Researcher: The target is a bacterial GIY-YIG nuclease family protein: MVARMKHFVYILWSERLGRYYCGESGDVEKRLTVHNNCGYKYTTKGIPWVMIRVFEVADRSEARLLERKIKKRGIKRFLEAIE

The starting nanobody, numbered sequentially rather than by an antibody scheme, is: QVQLVESGGGLVQAGGSLRLSCAVSGRTFRRHHMGWFRQAPGKEREFVAGINVLTGVTYVADSAKGRFTISRDNAKNSVYLQMDSLKPEDTALYYCAALNIYSFGFYFRPDEVDYWGQGTQVTVSS

Folding the sequences together gives this model.
């Protein structure tokens, strides 16, 4: 599988903040663990986060394209459109 | 009430071209990845081409790369498969498929398809 690497775009929900977060990763399970154990600058205040949507794409370039589209539309509006 | 209606199949000489169309009803077009599979007699249904509904990025199976092109027309809620340089081994029943937006991987798998069309026959004579 060296010629092809799976990549993901994910959406998290924080009940504590009432907010969504969108990111991309090659390993969503590991990334969620980091968000919930110590967090990143932008997500620490929202712990615990629940992963509510995961989208598989072919590579990081496609993931960043999708992440940008989701953020431009607004995460909530994007979710409503696909629901 | 999801409906996938294929058209454009037929008999064509080797080296020829065909364009398959798939009209998609309801909300399915906006909420599913779309693709084409094919099934030759005695063989399993195999992936041909797909398009990610969220990104517009296309994928084509190695057996069809350089010869087949998938595209979509959002105004007509339609997906197309342009097939060029056809070979007898392309003879098969071609299915339009709608794949769960959350389950699609880089390669479409038949067991993850939510909805299948009825199929349209493509026969390539030598």
């Amino acid at each position: 599988m060296v010629a092809r690497m799976k990549h993901f775009v994910y959406i998290l929900w924080s009940e504590r903040l009432g907010r969504y977060y969108c990111g991309e990763s090659g390993d969503v399970e590991k990334r969620l663990t980091v968000h919930n154990n110590c967090g990143y600058k932008y997500t620490t205040k929202g712990i615990p986060w629940v992963m509510i949507r995961v989208f598989e794409v072919a590579d990081r370039s496609e993931a960043r394209l999708l992440e940008r589209k989701i953020k431009k539309r607004g995460i909530k509006r994007f979710l409503e459109a696909i629901e | 009430q999801v409906q996938l209606v294929e058209s454009g199949g037929g008999l064509v000489q080797a080296g020829g071209s065909l364009r398959l169309s798939c009209a998609v009803s309801g909300r399915t077009f906006r909420r599913h990845h779309m693709g084409w599979f094919r099934q030759a007699p005695g063989k399993e249904r195999e992936f041909v081409a797909g398009i990610n509904v969220l990104t517009g990025v296309t994928y084509v199976a190695d057996s069809a790369k350089g010869r087949f092109t998938i595209s979509r027309d959002n105004a007509k809620n339609s997906v197309y498969l342009q097939m060029d340089s056809l070979k007898p081994e392309d003879t098969a029943l071609y299915y339009c498929a709608a794949l769960n937006i959350y389950s699609f991987g880089f390669y479409f798998r038949p067991d993850e398809v939510d909805y299948w069309g009825q199929g349209t026959q493509v026969t390539v004579s030598s």

Modeller: All structures and binding changes here are computed predictions, not laboratory measurements.

Researcher: Can the binder swaps Arg27Leu/Ile101Leu be regarded as beneficial?

Modeller: No, they are predicted to be detrimental, so the starting design remains the parent, our running best. Arg27 in CDR1 has no stable contact, while Ile101 in CDR3 rests against target Phe55 and Ile82. Leucine's different branching may fit less well there, but the variant cannot be placed reliably, and either swap could be responsible.

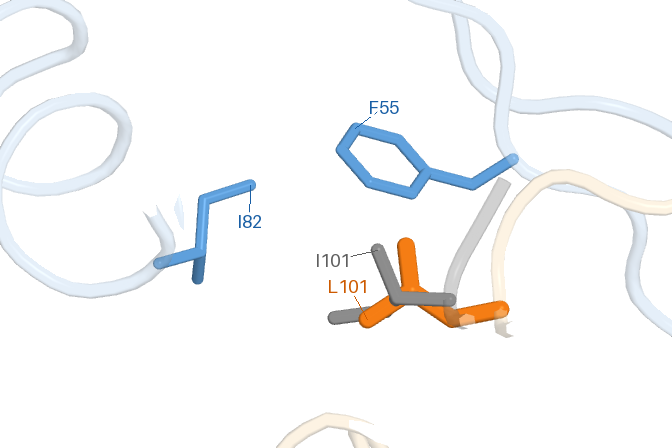
Ile101Leu beside target Phe55 and Ile82, with the old side chain gray, the new one orange and target residues blue. Each close-up shows one of several predicted models, with close polar atoms joined by dashes; a bond that most other predictions lack is treated as absent in the text.

Researcher: Does Gly105Thr/Phe106Tyr leave affinity intact?

Modeller: Yes, predicted affinity is about the same, and the parent stays. In CDR3, position 105 loses a faint touch on target Glu56, while 106 keeps target Ala58 but leaves Arg4. Those lost contacts appear to matter little.

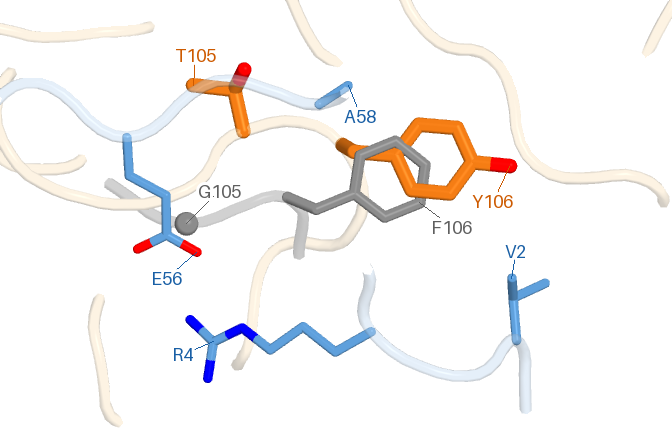
Gly105Thr/Phe106Tyr with target Val2, Arg4, Glu56 and Ala58.

Researcher: Should I expect Phe104Ser/Gly105Ala to change binding?

Modeller: Expect a change for the better; this becomes the parent. Ser104 settles against target Glu56, which phenylalanine only grazes, and binder Phe106 gains contact with target Val57. Ala105 has no lasting partner. A small residue may fit more easily beside the glutamate, though the swaps are not tested separately.

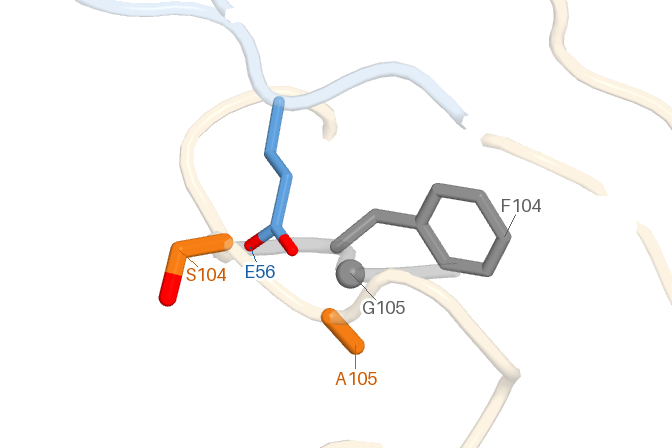
Phe104Ser/Gly105Ala beside target Glu56.

Researcher: Does Leu54Pro/Thr55Ser make a better or a worse binder?

Modeller: A far worse one, by prediction, with no dependable placement. In the parent's CDR2, Leu54 nestles against target Phe55, Leu66 and Phe78, its backbone hydrogen-bonding to Lys69. Binder Thr55 hydrogen-bonds to target Glu62 and touches Leu66. Proline may distort the loop, while serine removes a methyl group useful for packing.

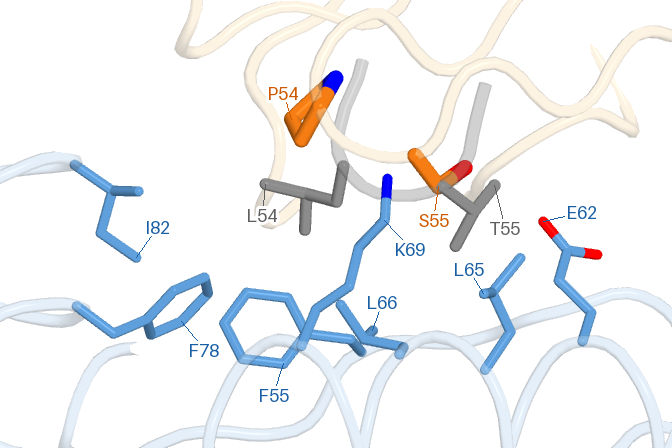
Leu54Pro/Thr55Ser laid onto the parent's pose, near target Phe55, Glu62, Leu66, Lys69 and Phe78.

Researcher: Does Tyr59Asp/Ile101Ala weaken or strengthen binding?

Modeller: It greatly weakens predicted binding, leaving the complex uncertain. The parent's Tyr59 in CDR2 hydrogen-bonds to target Glu62, and its Ile101 meets target Ile82. Aspartate could repel that glutamate, and alanine offers less hydrophobic surface.

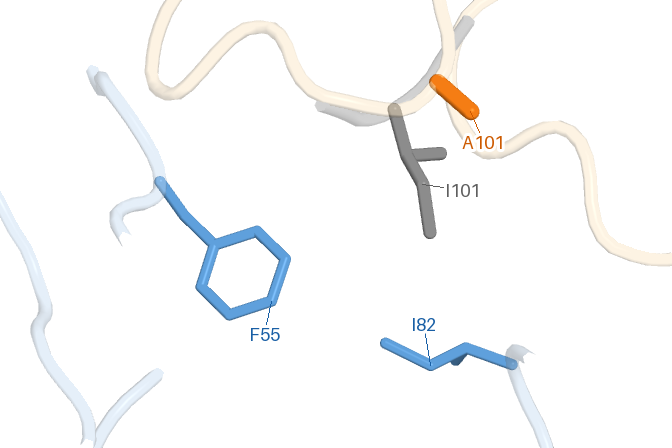
Ile101Ala laid onto the parent's pose, beside target Phe55 and Ile82.

Researcher: Compared with the parent, does Tyr59Gln/Ile101Thr improve binding?

Modeller: No, modelled binding declines sharply, again without a trustworthy arrangement. The same contacts with target Glu62 and Ile82 are at stake. Glutamine is neutral, so charge repulsion cannot explain both rounds; losing the aromatic ring, the hydrophobic isoleucine or both could.

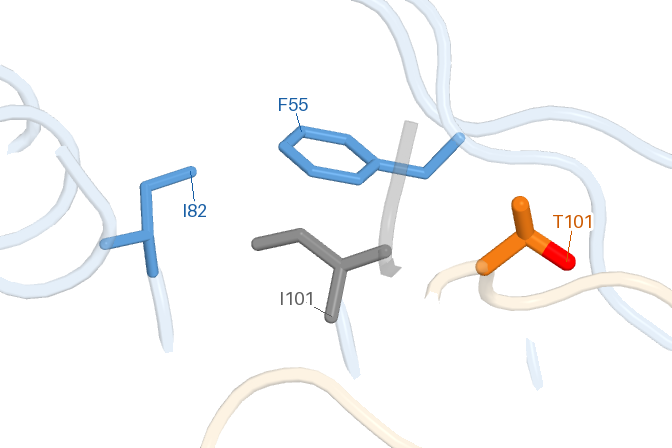
Ile101Thr with target Phe55 and Ile82.

Researcher: Can Thr55His be regarded as beneficial?

Modeller: No, it is predicted to be highly detrimental on its own. Threonine hydrogen-bonds to target Glu62 while fitting against Leu66. The histidine variant has no reliable placement, but its ring is plausibly too bulky for that space.

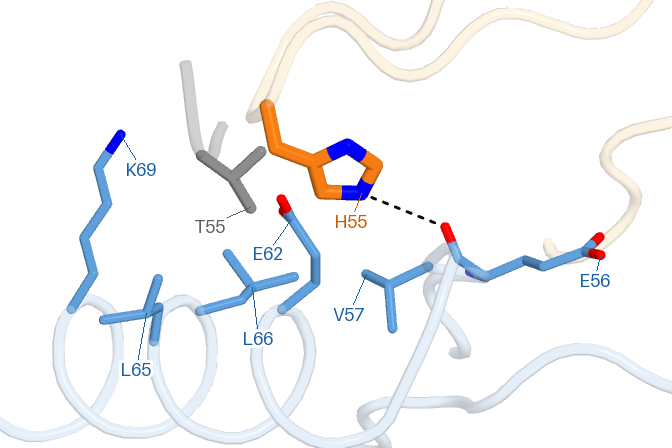
Thr55His among target Glu62, Leu65, Leu66 and Lys69.

Researcher: Does Phe106Lys/Phe108Trp leave affinity intact?

Modeller: No, predicted affinity actually increases, and both CDR3 swaps carry forward. Lys106 keeps target Ala58 but gives up Lys6 and Val57; neither residue at 108 makes a stable contact. Elsewhere, binder Tyr102 gains a backbone-to-backbone hydrogen bond with target Glu56, and binder Thr55 reaches target Leu65, while binder Leu54 loses its bond to target Lys69. The benefit may come indirectly, from how the loops sit.

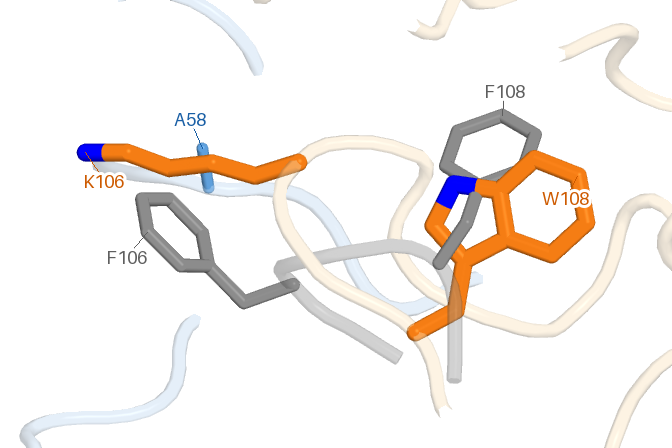
Phe106Lys/Phe108Trp with target Ala58, the old binder laid onto the new pose.

Researcher: Should I expect Ser104Phe/Tyr107Arg to change binding?

Modeller: Expect a change for the worse. Phe104 adds target Arg4 and Ala58 to serine's contacts with Glu56 and Val57, while position 107 stays unengaged. However, the parent's newly gained contact with target Leu65 and backbone bond to Glu56 disappear. Bulk at 104 may displace neighbouring contacts, although Arg107 could contribute.

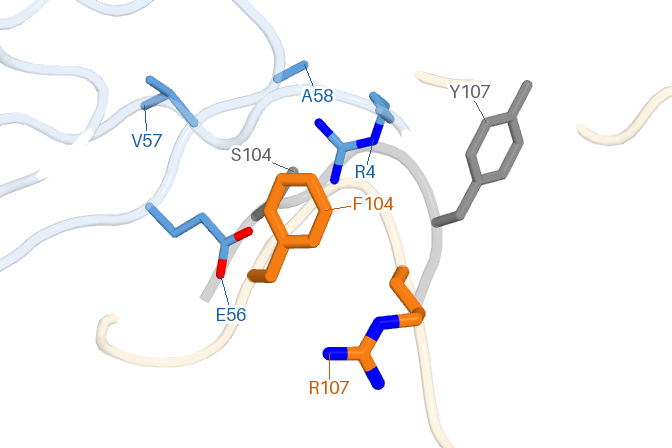
Ser104Phe/Tyr107Arg with target Arg4, Glu56, Val57 and Ala58.

Researcher: Does Thr55Val/Tyr102Glu make a better or a worse binder?

Modeller: Neither; it is predicted to be comparable, so the parent stays. Val55 loses target Glu62 but keeps Leu65 and Leu66. Glu102 replaces tyrosine's hydrogen bond and packing at target Arg53 with a salt bridge, retaining Phe55 and the backbone bond to Glu56. Binder Leu54 also regains its bond to target Lys69. Threonine's shape may matter more than its hydroxyl, or gains may offset losses.

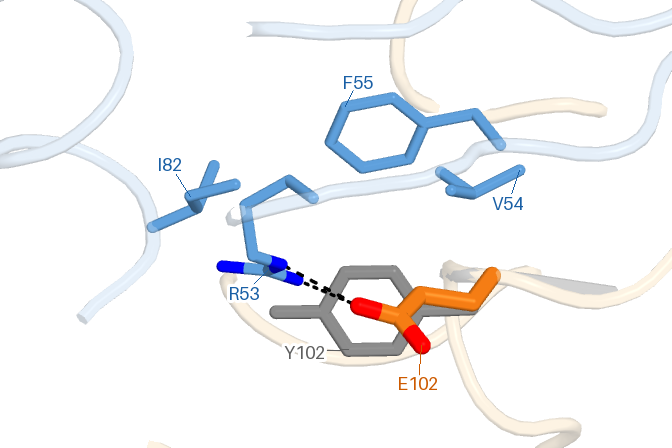
Tyr102Glu with target Arg53, Val54, Phe55 and Ile82.

Researcher: Does Leu54Ile/Val57Ser weaken or strengthen binding?

Modeller: Neither; computed binding is steady, and the pair is set aside. Ile54 keeps target Leu66 and Phe78, trading Phe55 for Lys69. Binder Ser57 lies against target Glu62 as valine does. The hydrophobic patch seems to accept either leucine or isoleucine.

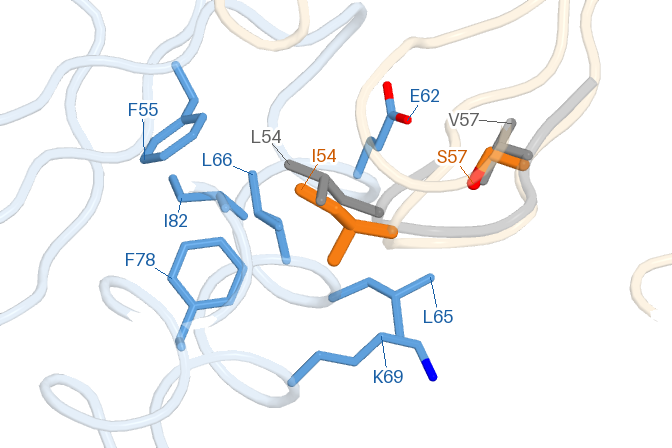
Leu54Ile/Val57Ser near target Phe55, Glu62, Leu66, Lys69 and Phe78.

Researcher: Does Gly56Asp/Ser104Ala improve on the parent?

Modeller: No, predicted binding is on a par, so neither swap is kept. Binder position 56 in CDR2 has no stable contact either way. Ala104 retains target Glu56 and Val57, adding a backbone-to-backbone bond with Glu56. This suggests that smallness matters more at 104 than serine's hydroxyl.

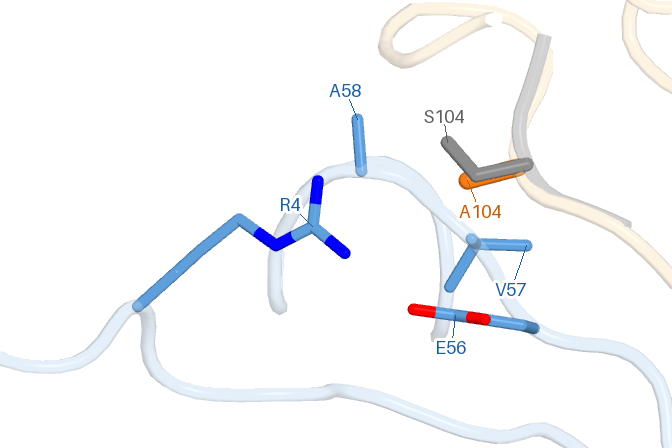
Ser104Ala with target Arg4, Glu56, Val57 and Ala58.

Researcher: Can Arg31Asn be regarded as beneficial?

Modeller: No, it is predicted to be inconsequential, and arginine stays. From CDR1, Arg31 lies against target Ile82 and Glu83, hydrogen-bonding to the former's backbone and forming a salt bridge with the latter. Asparagine merely brushes Ile82, so these contacts at the target's chain end look dispensable.

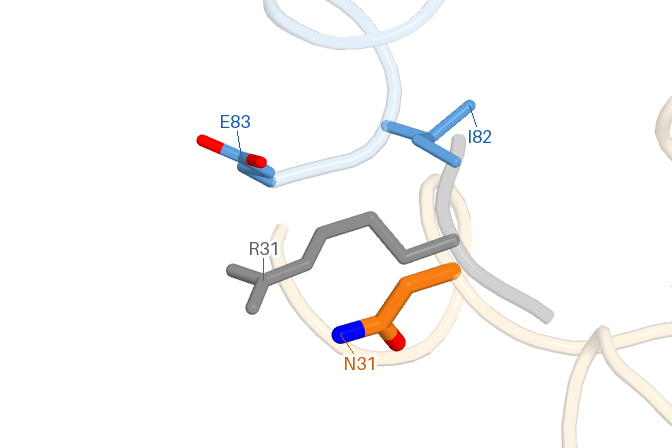
Arg31Asn beside target Ile82 and Glu83.

Researcher: Does Glu112Ser leave affinity intact?

Modeller: No, modelled affinity increases, giving a new parent. Neither residue at this CDR3 position holds a target contact, but binder Arg109 gains a salt bridge with target Glu56, and binder Asn52 now presses against target Glu62. Removing a nearby negative charge may free Arg109 to pair with the target.

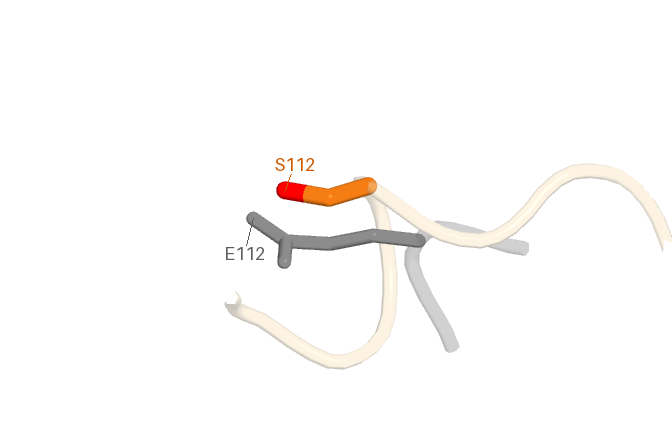
Glu112Ser, with no target residue close enough to draw.

Researcher: Should I expect Ser103Gly/Tyr107Phe to change binding?

Modeller: Expect a large change for the worse, with no convincing complex. In the parent's CDR3, Ser103 skims target Glu56, and Tyr107 now leans on target Arg4 and Ala58. Glycine may loosen the loop, and phenylalanine lacks tyrosine's hydroxyl, but these contacts alone do not explain so large a loss.

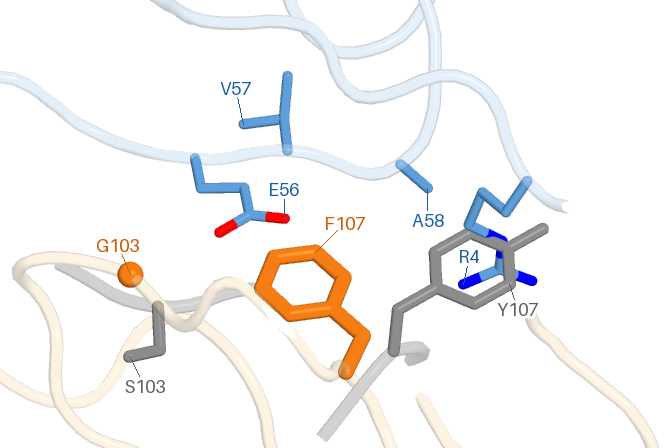
Ser103Gly/Tyr107Phe with target Arg4, Glu56, Val57 and Ala58.

Researcher: Does Ile101Phe/Tyr102Leu make a better or a worse binder?

Modeller: A far worse one in the prediction, and its position is unresolved. The parent's Ile101 lightly touches target Phe55 and Ile82. Its Tyr102 covers target Arg53 and Phe55, hydrogen-bonds to Arg53 and pairs backbones with Glu56. Phenylalanine may crowd the site, while leucine, unlike tyrosine or glutamate, offers the arginine no polar side chain.

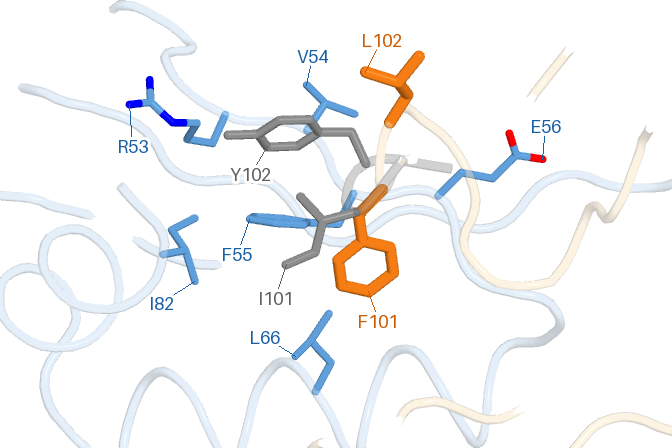
Ile101Phe/Tyr102Leu laid onto the parent's pose, near target Arg53, Phe55, Glu56 and Ile82.

Researcher: Does Thr55Tyr/Tyr107Trp weaken or strengthen binding?

Modeller: It greatly weakens predicted binding, and no reliable placement emerges. Both swaps enlarge residues already in contact: Thr55 with target Glu62, Leu65 and Leu66, and Tyr107 with target Arg4 and Ala58. Crowding at 55 would match the histidine result, though tryptophan may also contribute.

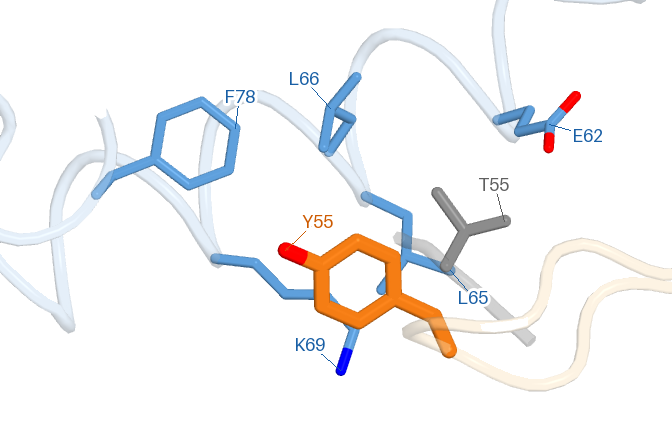
Thr55Tyr laid onto the parent's pose, near target Glu62, Leu65 and Leu66.

Researcher: Which design is best overall?

Modeller: The one carrying Phe104Ser/Gly105Ala/Phe106Lys/Phe108Trp/Glu112Ser. It has a confidently modelled interface and is predicted to bind far better than the start: QVQLVESGGGLVQAGGSLRLSCAVSGRTFRRHHMGWFRQAPGKEREFVAGINVLTGVTYVADSAKGRFTISRDNAKNSVYLQMDSLKPEDTALYYCAALNIYSSAKYWRPDSVDYWGQGTQVTVSS

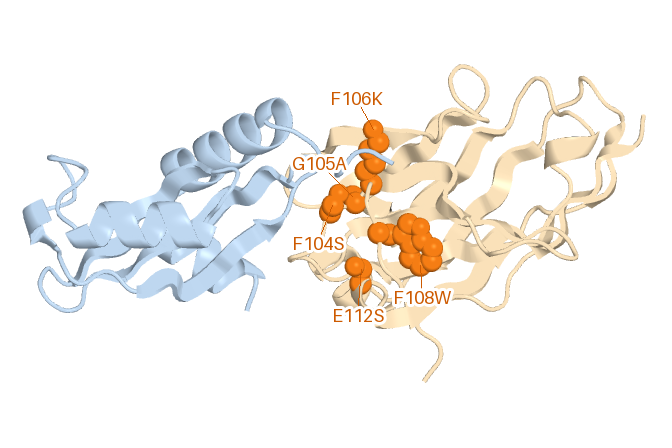
The final complex, with the target pale blue, the binder pale orange and side chains that differ from the start as orange spheres.

Researcher: What does this target want from a binder?

Modeller: In CDR2, the predictions favor a branched hydrophobic residue at 54 against target Leu66 and Phe78, and a compact one at 55, threonine or perhaps valine, against target Leu65 and Leu66. Binder Asn52, Thr55 and Tyr59 supply hydrogen bonds to target Glu62.

In CDR3, they favor keeping Ile101, a polar partner for target Arg53 at 102, and a small residue at 104, with the backbones of 102 and 104 bonding to target Glu56. Binder Lys106 and Tyr107 cover target Ala58, and serine rather than glutamate at 112 appears to help Arg109 reach target Glu56.

They disfavor bulky rings at 55. On the weaker evidence of paired swaps, also avoid proline at 54, glycine at 103, phenylalanine at 104, leucine at 102, and replacing Tyr59, Ile101 or Tyr107.